# A minibinder against a PaaI-like thioesterase

The target is an acyl-coenzyme A thioesterase PaaI-like protein from Solirubrobacter, or one domain of it: MRIEDHIVVPLDQTFDARYGLEYLEPTRARVTVTPAVLGADGTVQSGVYAAMAESIASTGTAVEVLPNGFIASGLNNSTHVVGAVREGALEAVATCRARGETEWLWDVEIGPPGGPVSAIATVAIAVRPKRV

The starting minibinder has 69 residues: MKRYLRAELYDENGNLLQTVNMSTTSPDVKKMAKEPITIYHGVQYLDGYVKKIKVYYRDEDGEWKEIKI

The site centres on a target strand running from Leu75 to Val81. The binder's second strand pairs with it through backbone hydrogen bonds from Thr19, Asn21 and Ser23, while the binder's helix reaches target Phe15 and Gln45.

All structures here are model-generated, and binding effects are predicted from them rather than measured. Each variant is built on and compared with the baseline, the best design so far.

## The paired strand and its neighbours

With Asn21Met, Met32Trp and Asp47Gln, the binder is predicted to underperform the baseline. Binder Asn21 pairs with target Asn77 and Thr79 and rests against Ser78, whereas the other two positions contribute little contact. The variant cannot be placed reliably, so the cause stays open.

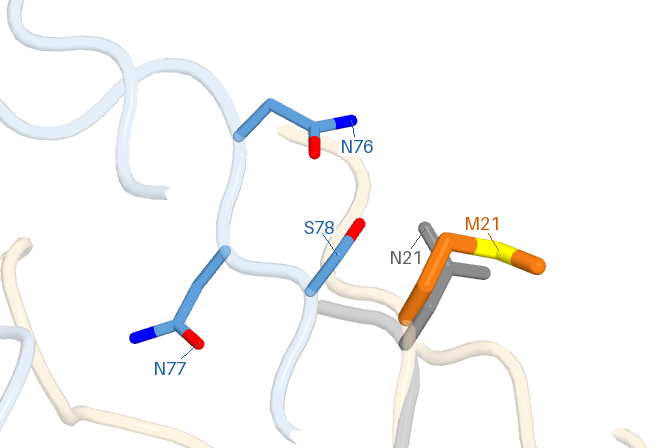
Asn21Met overlaid on the baseline pose, with the old side chain gray, the new one orange, and target Asn76, Asn77 and Ser78 blue. Dashes in these pictures mark polar contacts in a single prediction; some don't hold up in repeat predictions, and the text doesn't count them.

The predicted affinity of the Met22Ser, Lys31Asn and Gln44Tyr variant probably sinks below the baseline. Binder Met22 lies against target Ser46 and Ala50, a patch that small, polar serine may cover poorly. No dependable pose is available to check this.

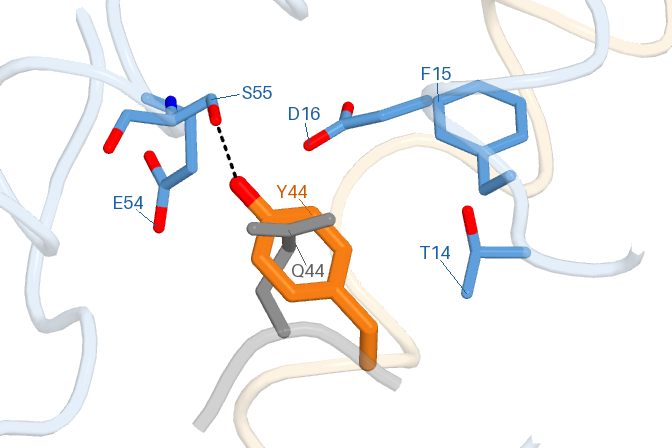
Gln44Tyr with target Thr14, Phe15, Asp16, Glu54 and Ser55.

With Asn21Gly, Tyr40Lys and Asp47Pro, computed affinity decreases. No clear binding arrangement emerges. Glycine could loosen the paired strand, and lysine removes the ring that meets target Phe15, but these effects cannot be separated.

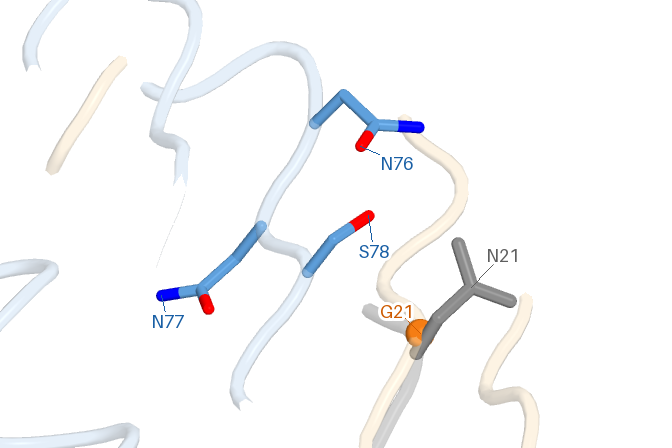
Asn21Gly overlaid on the baseline pose beside target Asn76, Asn77 and Ser78.

Carrying Gln18Tyr, Met32Lys and Tyr40Ala, the modelled complex appears less stable than the baseline. Binder Gln18 normally hydrogen-bonds to target Glu54 and lies over Gly74 and Leu75. Disturbing it may matter, as may losing the ring of binder Tyr40, though the new pose is uncertain.

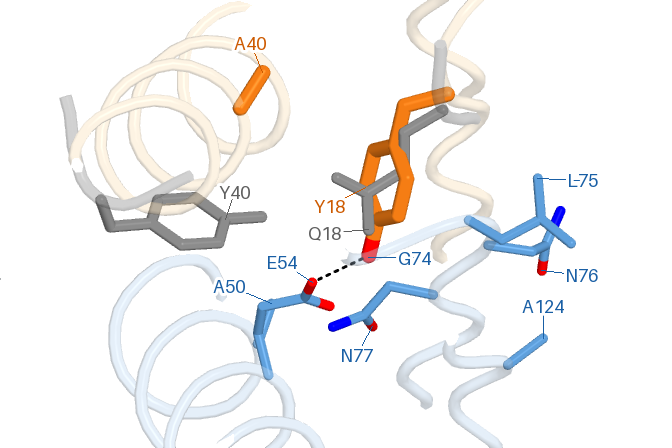
Gln18Tyr and Tyr40Ala with target Ala50, Glu54, Gly74 and Leu75.

For Lys2Leu with Leu17Thr, the predicted verdict is neutral for binding. Binder position 2 has no lasting contact either way, and position 17 still only grazes target Gly74 and Leu75. Binder Met32 settles against target Ser46 without evident benefit, and the starting design remains the baseline.

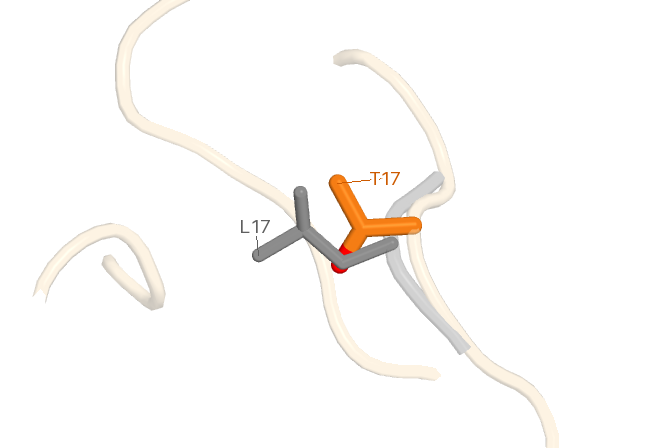
Leu17Thr, with no target residue near enough to draw.

The Leu17Tyr, Gln18Arg and Tyr40Glu variant shows a predicted loss in affinity. Its position on the target is unresolved. One possible cause is that charged glutamate replaces binder Tyr40 beside the nonpolar ring of target Phe15.

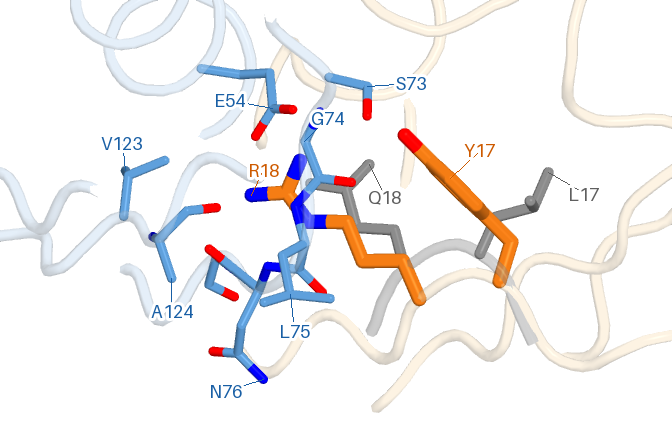
Gln18Arg and Leu17Tyr overlaid on the baseline pose near target Glu54, Gly74 and Leu75.

Assessed with Met22Ile, Ile39Leu and Leu46Tyr, the binder is predicted to outperform the baseline. Binder Ile22 keeps the contacts with target Ser46 and Ala50, while position 39 loses its faint touch on target Phe15. Binder Tyr46, unlike the leucine, engages the target, lying against Ser73 and hydrogen-bonding to the Gly74 backbone. That foothold is a plausible, though unisolated, source of the gain. All three replacements are carried forward.

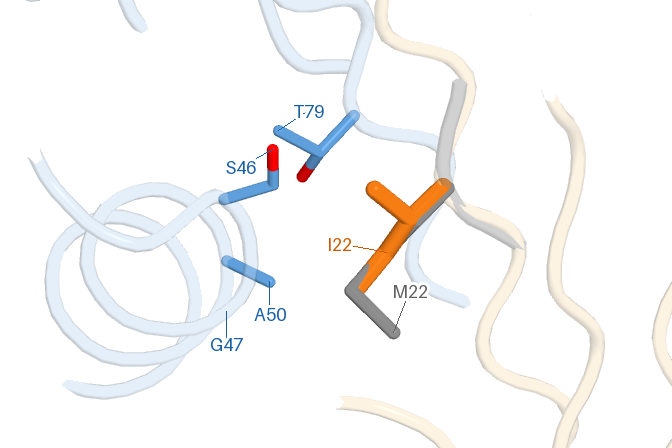
Met22Ile with target Ser46, Gly47, Ala50 and Thr79.

The expected affinity of the Val20Met and His41Tyr variant probably stays level with the baseline. Methionine meets target Asn77 as valine does, while tyrosine gives up the histidine's contact with target Glu54 and the pose shifts. That contact seems dispensable here. Neither replacement is kept.

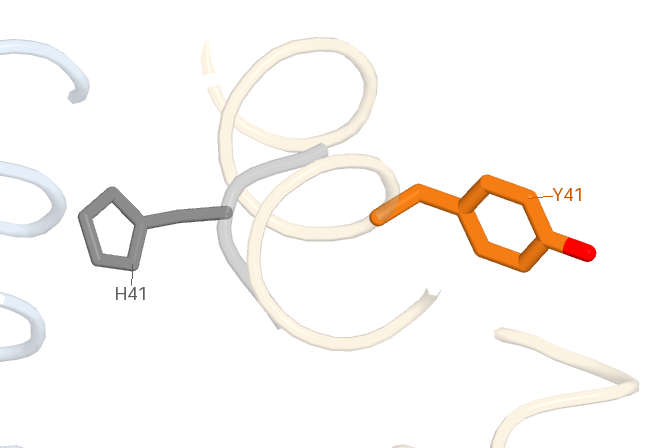
His41Tyr, with the old binder overlaid on the new pose and no target residue near enough to draw.

## The helix and the surface beneath it

With Lys2Arg, Glu35Phe and Thr38Glu, predicted affinity increases. The binder repositions, and its Phe35 covers target Phe15, Gly47, Ala50 and Ala51, where the glutamate only brushed Gln45. This largely nonpolar surface should suit a ring better than a charge. Binder Glu38, replacing a marginal contact, meets target Phe15 and forms a salt bridge with target Arg18. New hydrogen bonds link binder Arg2 to the target's Val81 backbone and binder Thr19 to target Asn76. The three replacements share the credit and enter the baseline.

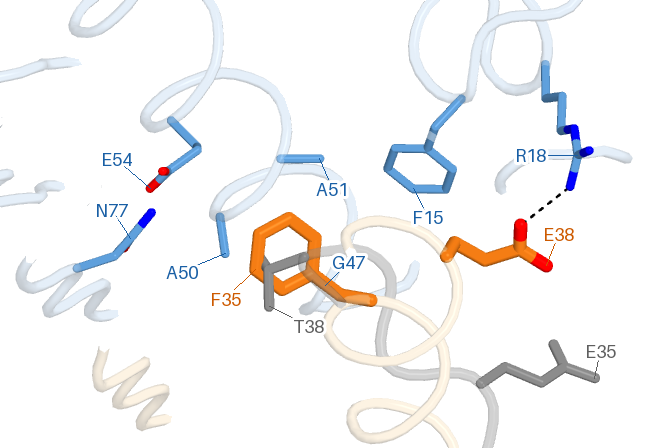
Glu35Phe and Thr38Glu near target Phe15, Arg18, Gly47, Ala50 and Ala51, with the old binder overlaid on the new pose.

Carrying Val20Thr, Lys31Thr and Asp47Gln, the computed complex appears less stable than the baseline. Binder position 20 still meets target Asn77, position 47 stays unengaged, and position 31 loses only glancing contacts with target Ala40 and Gln45. These small differences do not explain the result.

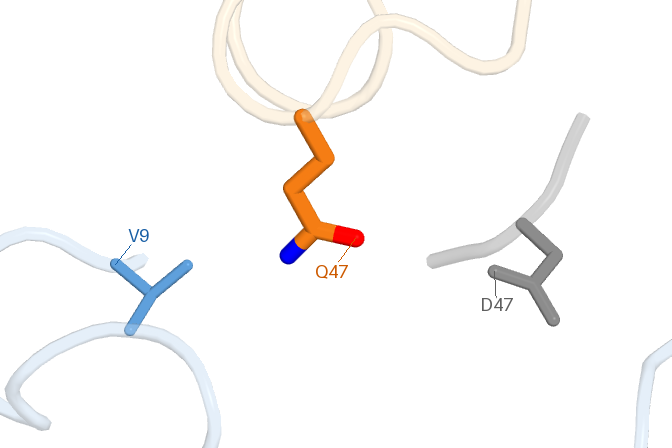
Asp47Gln near target Val9, with the old binder overlaid on the new pose.

For Gln18Asp with Pro36Ile, the prediction is strongly destabilizing for binding. No trustworthy pose results. Binder Pro36 has no regular contact to lose, but aspartate at position 18 replaces a hydrogen-bond partner of target Glu54 with a shorter, negative side chain that may repel it.

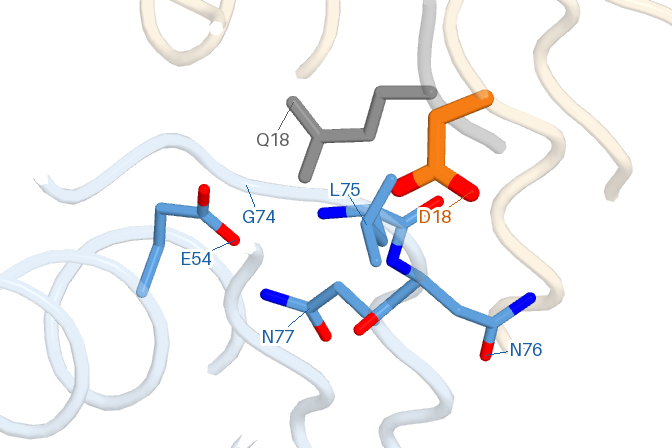
Gln18Asp overlaid on the baseline pose near target Glu54, Gly74 and Leu75.

The Lys31Glu and Pro36Ile variant shows a large predicted gain in affinity. Where lysine hardly reached the target, binder Glu31 nestles against target Gly39 and Gln45 and hydrogen-bonds to the Ala40 backbone, a natural role for a carboxylate. Binder Ile36 only skims target Gly47, although removing proline may let the helix settle differently. As the pose shifts, binder Phe35 gains target Val48, binder Leu39 takes over from Glu38 against target Phe15, and binder Asn21 adds a hydrogen bond to target Asn77.

Both replacements are kept. Because Pro36Ile also occurs in the preceding variant, Gln18Asp becomes the likelier cause of that loss.

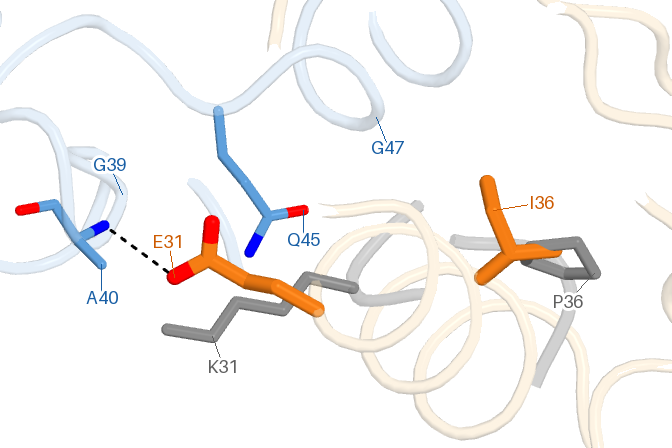
Lys31Glu and Pro36Ile with target Gly39, Ala40, Gln45 and Gly47.

## Across the strand, helix and loop

With Gln18Pro, Val20Ile and Leu39Ala, the binder is predicted to underperform the baseline by a wide margin. Binder Leu39 spans target Phe15, Arg18, Tyr19 and Ala51, but alanine reaches only Phe15. Proline loses the bond to target Glu54 and may distort the strand, since binder Thr19 stops pairing with target Leu75. Binder Ile20 still meets target Asn77, but a baseline salt bridge between binder Asp47 and target Arg131 disappears.

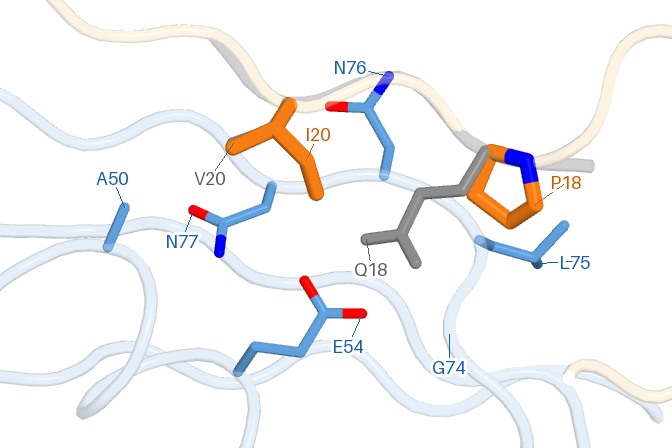
Gln18Pro and Val20Ile with target Glu54, Gly74, Leu75 and Asn77.

The modelled affinity of the Glu31Asn, Leu39Val and Tyr40Ile variant probably sinks far below the baseline. The pose moves and all three positions lose contacts. Asparagine merely grazes target Gln45, valine retains only target Ala51, and isoleucine loses both the tyrosine's contact with target Phe15 and its hydrogen bond to target Glu54. Each new side chain is shorter, suggesting that reach matters along this helix.

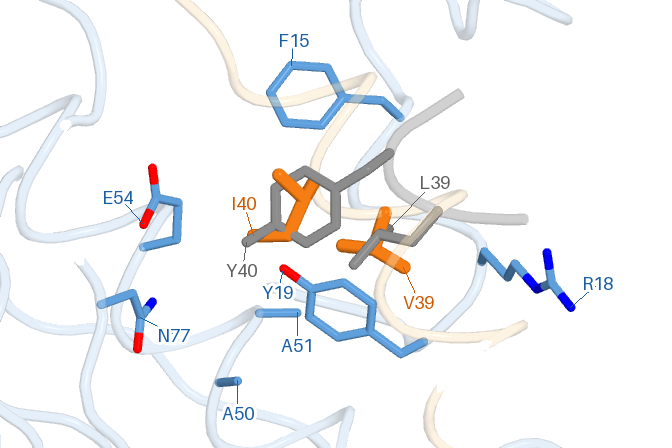
Leu39Val and Tyr40Ile with target Phe15, Arg18, Tyr19, Ala51 and Glu54.

With Leu17Phe, Ile36His and Asp47Ala, computed affinity decreases sharply. Binder positions 17 and 36 remain peripheral, but alanine cannot keep the salt bridge to target Arg131. Binder Asn21 also loses its extra bond to target Asn77 and its contact with Ser78, and binder Leu39 leaves target Arg18. The missing charge pair may therefore be only part of the cost.

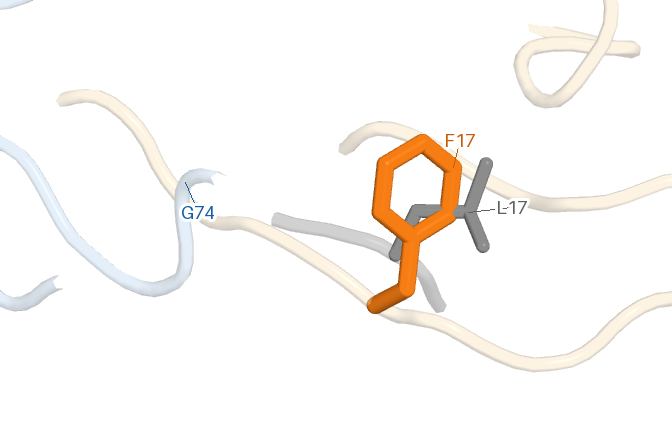
Leu17Phe beside target Gly74.

Carrying Gln18Val, Glu31Met and Glu38Asp, the modelled complex appears as stable as the baseline. Valine keeps target Leu75 but loses Glu54 and Gly74, while methionine covers target Gly39, Ala40 and Gln45 without a hydrogen bond. Binder position 38 bonds to target Arg18 through its backbone, which aspartate preserves. Added packing, including binder Val43 against target Phe15, may offset the lost bonds. The baseline stands.

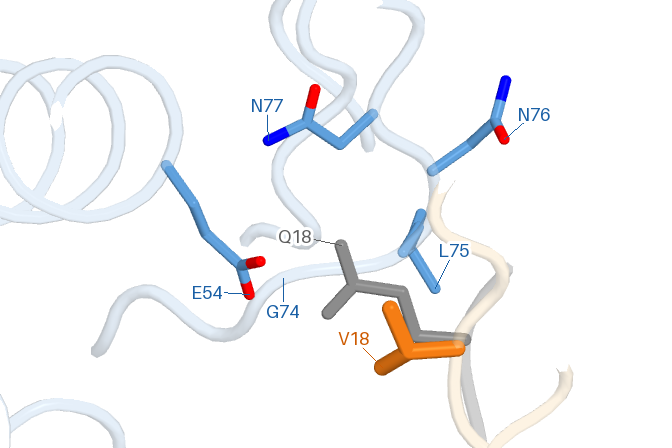
Gln18Val with target Glu54, Gly74 and Leu75.

For Gln18Arg, Asn21Ser and Val43Lys, the computed verdict is neutral for binding. The arginine hydrogen-bonds to the target's Gly74 backbone instead of Glu54, and serine preserves the backbone pairing at position 21. Binder Lys43 gains a salt bridge with target Asp12 and closer contact with Phe15, but binder Thr19 unpairs from target Leu75 and Asn77. Gains and losses plausibly cancel, and nothing is carried forward.

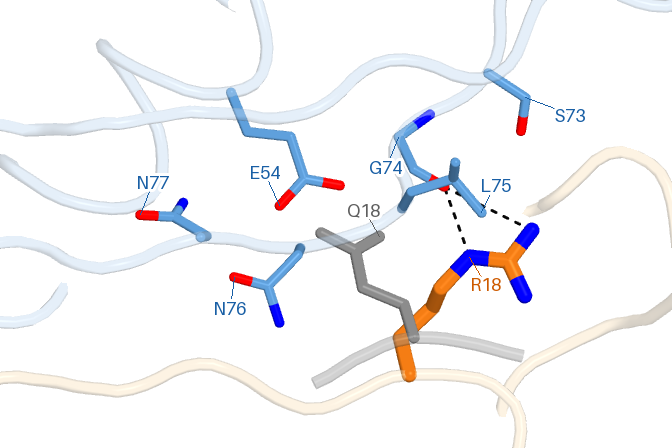
Gln18Arg with target Glu54, Ser73, Gly74 and Leu75.

The Gln18Met, Tyr40Leu and Tyr46Gly variant shows a large predicted loss in affinity. In the baseline, binder Tyr46 lies against target Ile71, Arg128 and Arg131 and hydrogen-bonds with Ser73, Pro129 and Arg131. Glycine leaves only faint contacts there. Methionine and leucine retain some packing, but neither hydrogen-bonds to target Glu54, so the loss cannot be assigned to the loop alone.

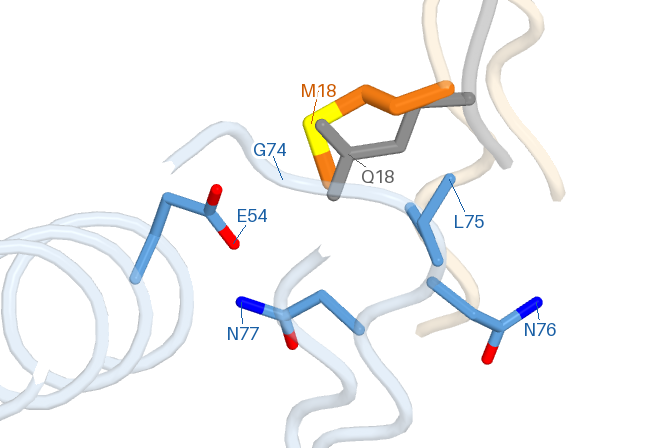
Gln18Met with target Glu54, Gly74 and Leu75.

## The whole interface

The best design combines Lys2Arg, Met22Ile, Lys31Glu, Glu35Phe, Pro36Ile, Thr38Glu, Ile39Leu and Leu46Tyr, and is predicted to bind far better than the start.

Its sequence is: MRRYLRAELYDENGNLLQTVNISTTSPDVKEMAKFIIELYHGVQYYDGYVKKIKVYYRDEDGEWKEIKI

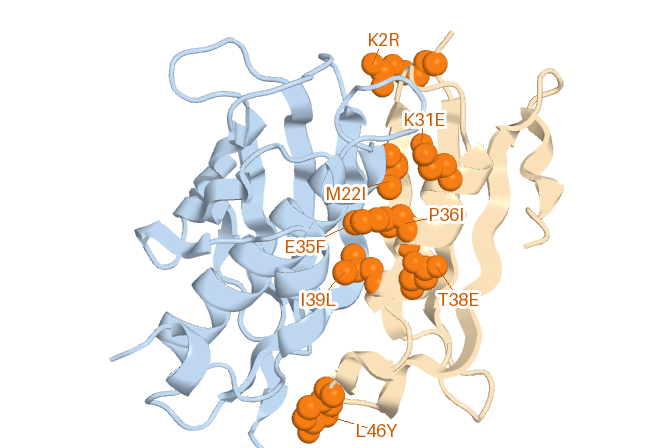
The final complex, with the target pale blue, the binder pale orange and side chains that differ from the start as orange spheres.

The predictions favor an intact binder strand, with positions 19, 21 and 23 pairing along target Leu75 to Val81 and a nonpolar residue at 22 against target Ala50. Glutamine suits binder position 18, although valine and arginine are tolerated alongside other changes.

On the binder helix, they favor phenylalanine at 35 over target Gln45, Gly47 and Val48, leucine at 39 among target Phe15, Arg18, Tyr19 and Ala51, and tyrosine at 40 linking target Phe15 and Glu54. Glutamate at 31, paired with isoleucine at 36, engages the target loop around Ala40, where methionine also appears workable. In the binder loop, they favor tyrosine at 46 against target Ile71 and Arg128, and aspartate at 47 opposite target Arg131.

Since every variant combines replacements, the cautions are inferences. The predictions argue against aspartate or proline at binder position 18, shrinking Leu39 or Tyr46, giving up the ring of Tyr40, and removing the charge of Asp47.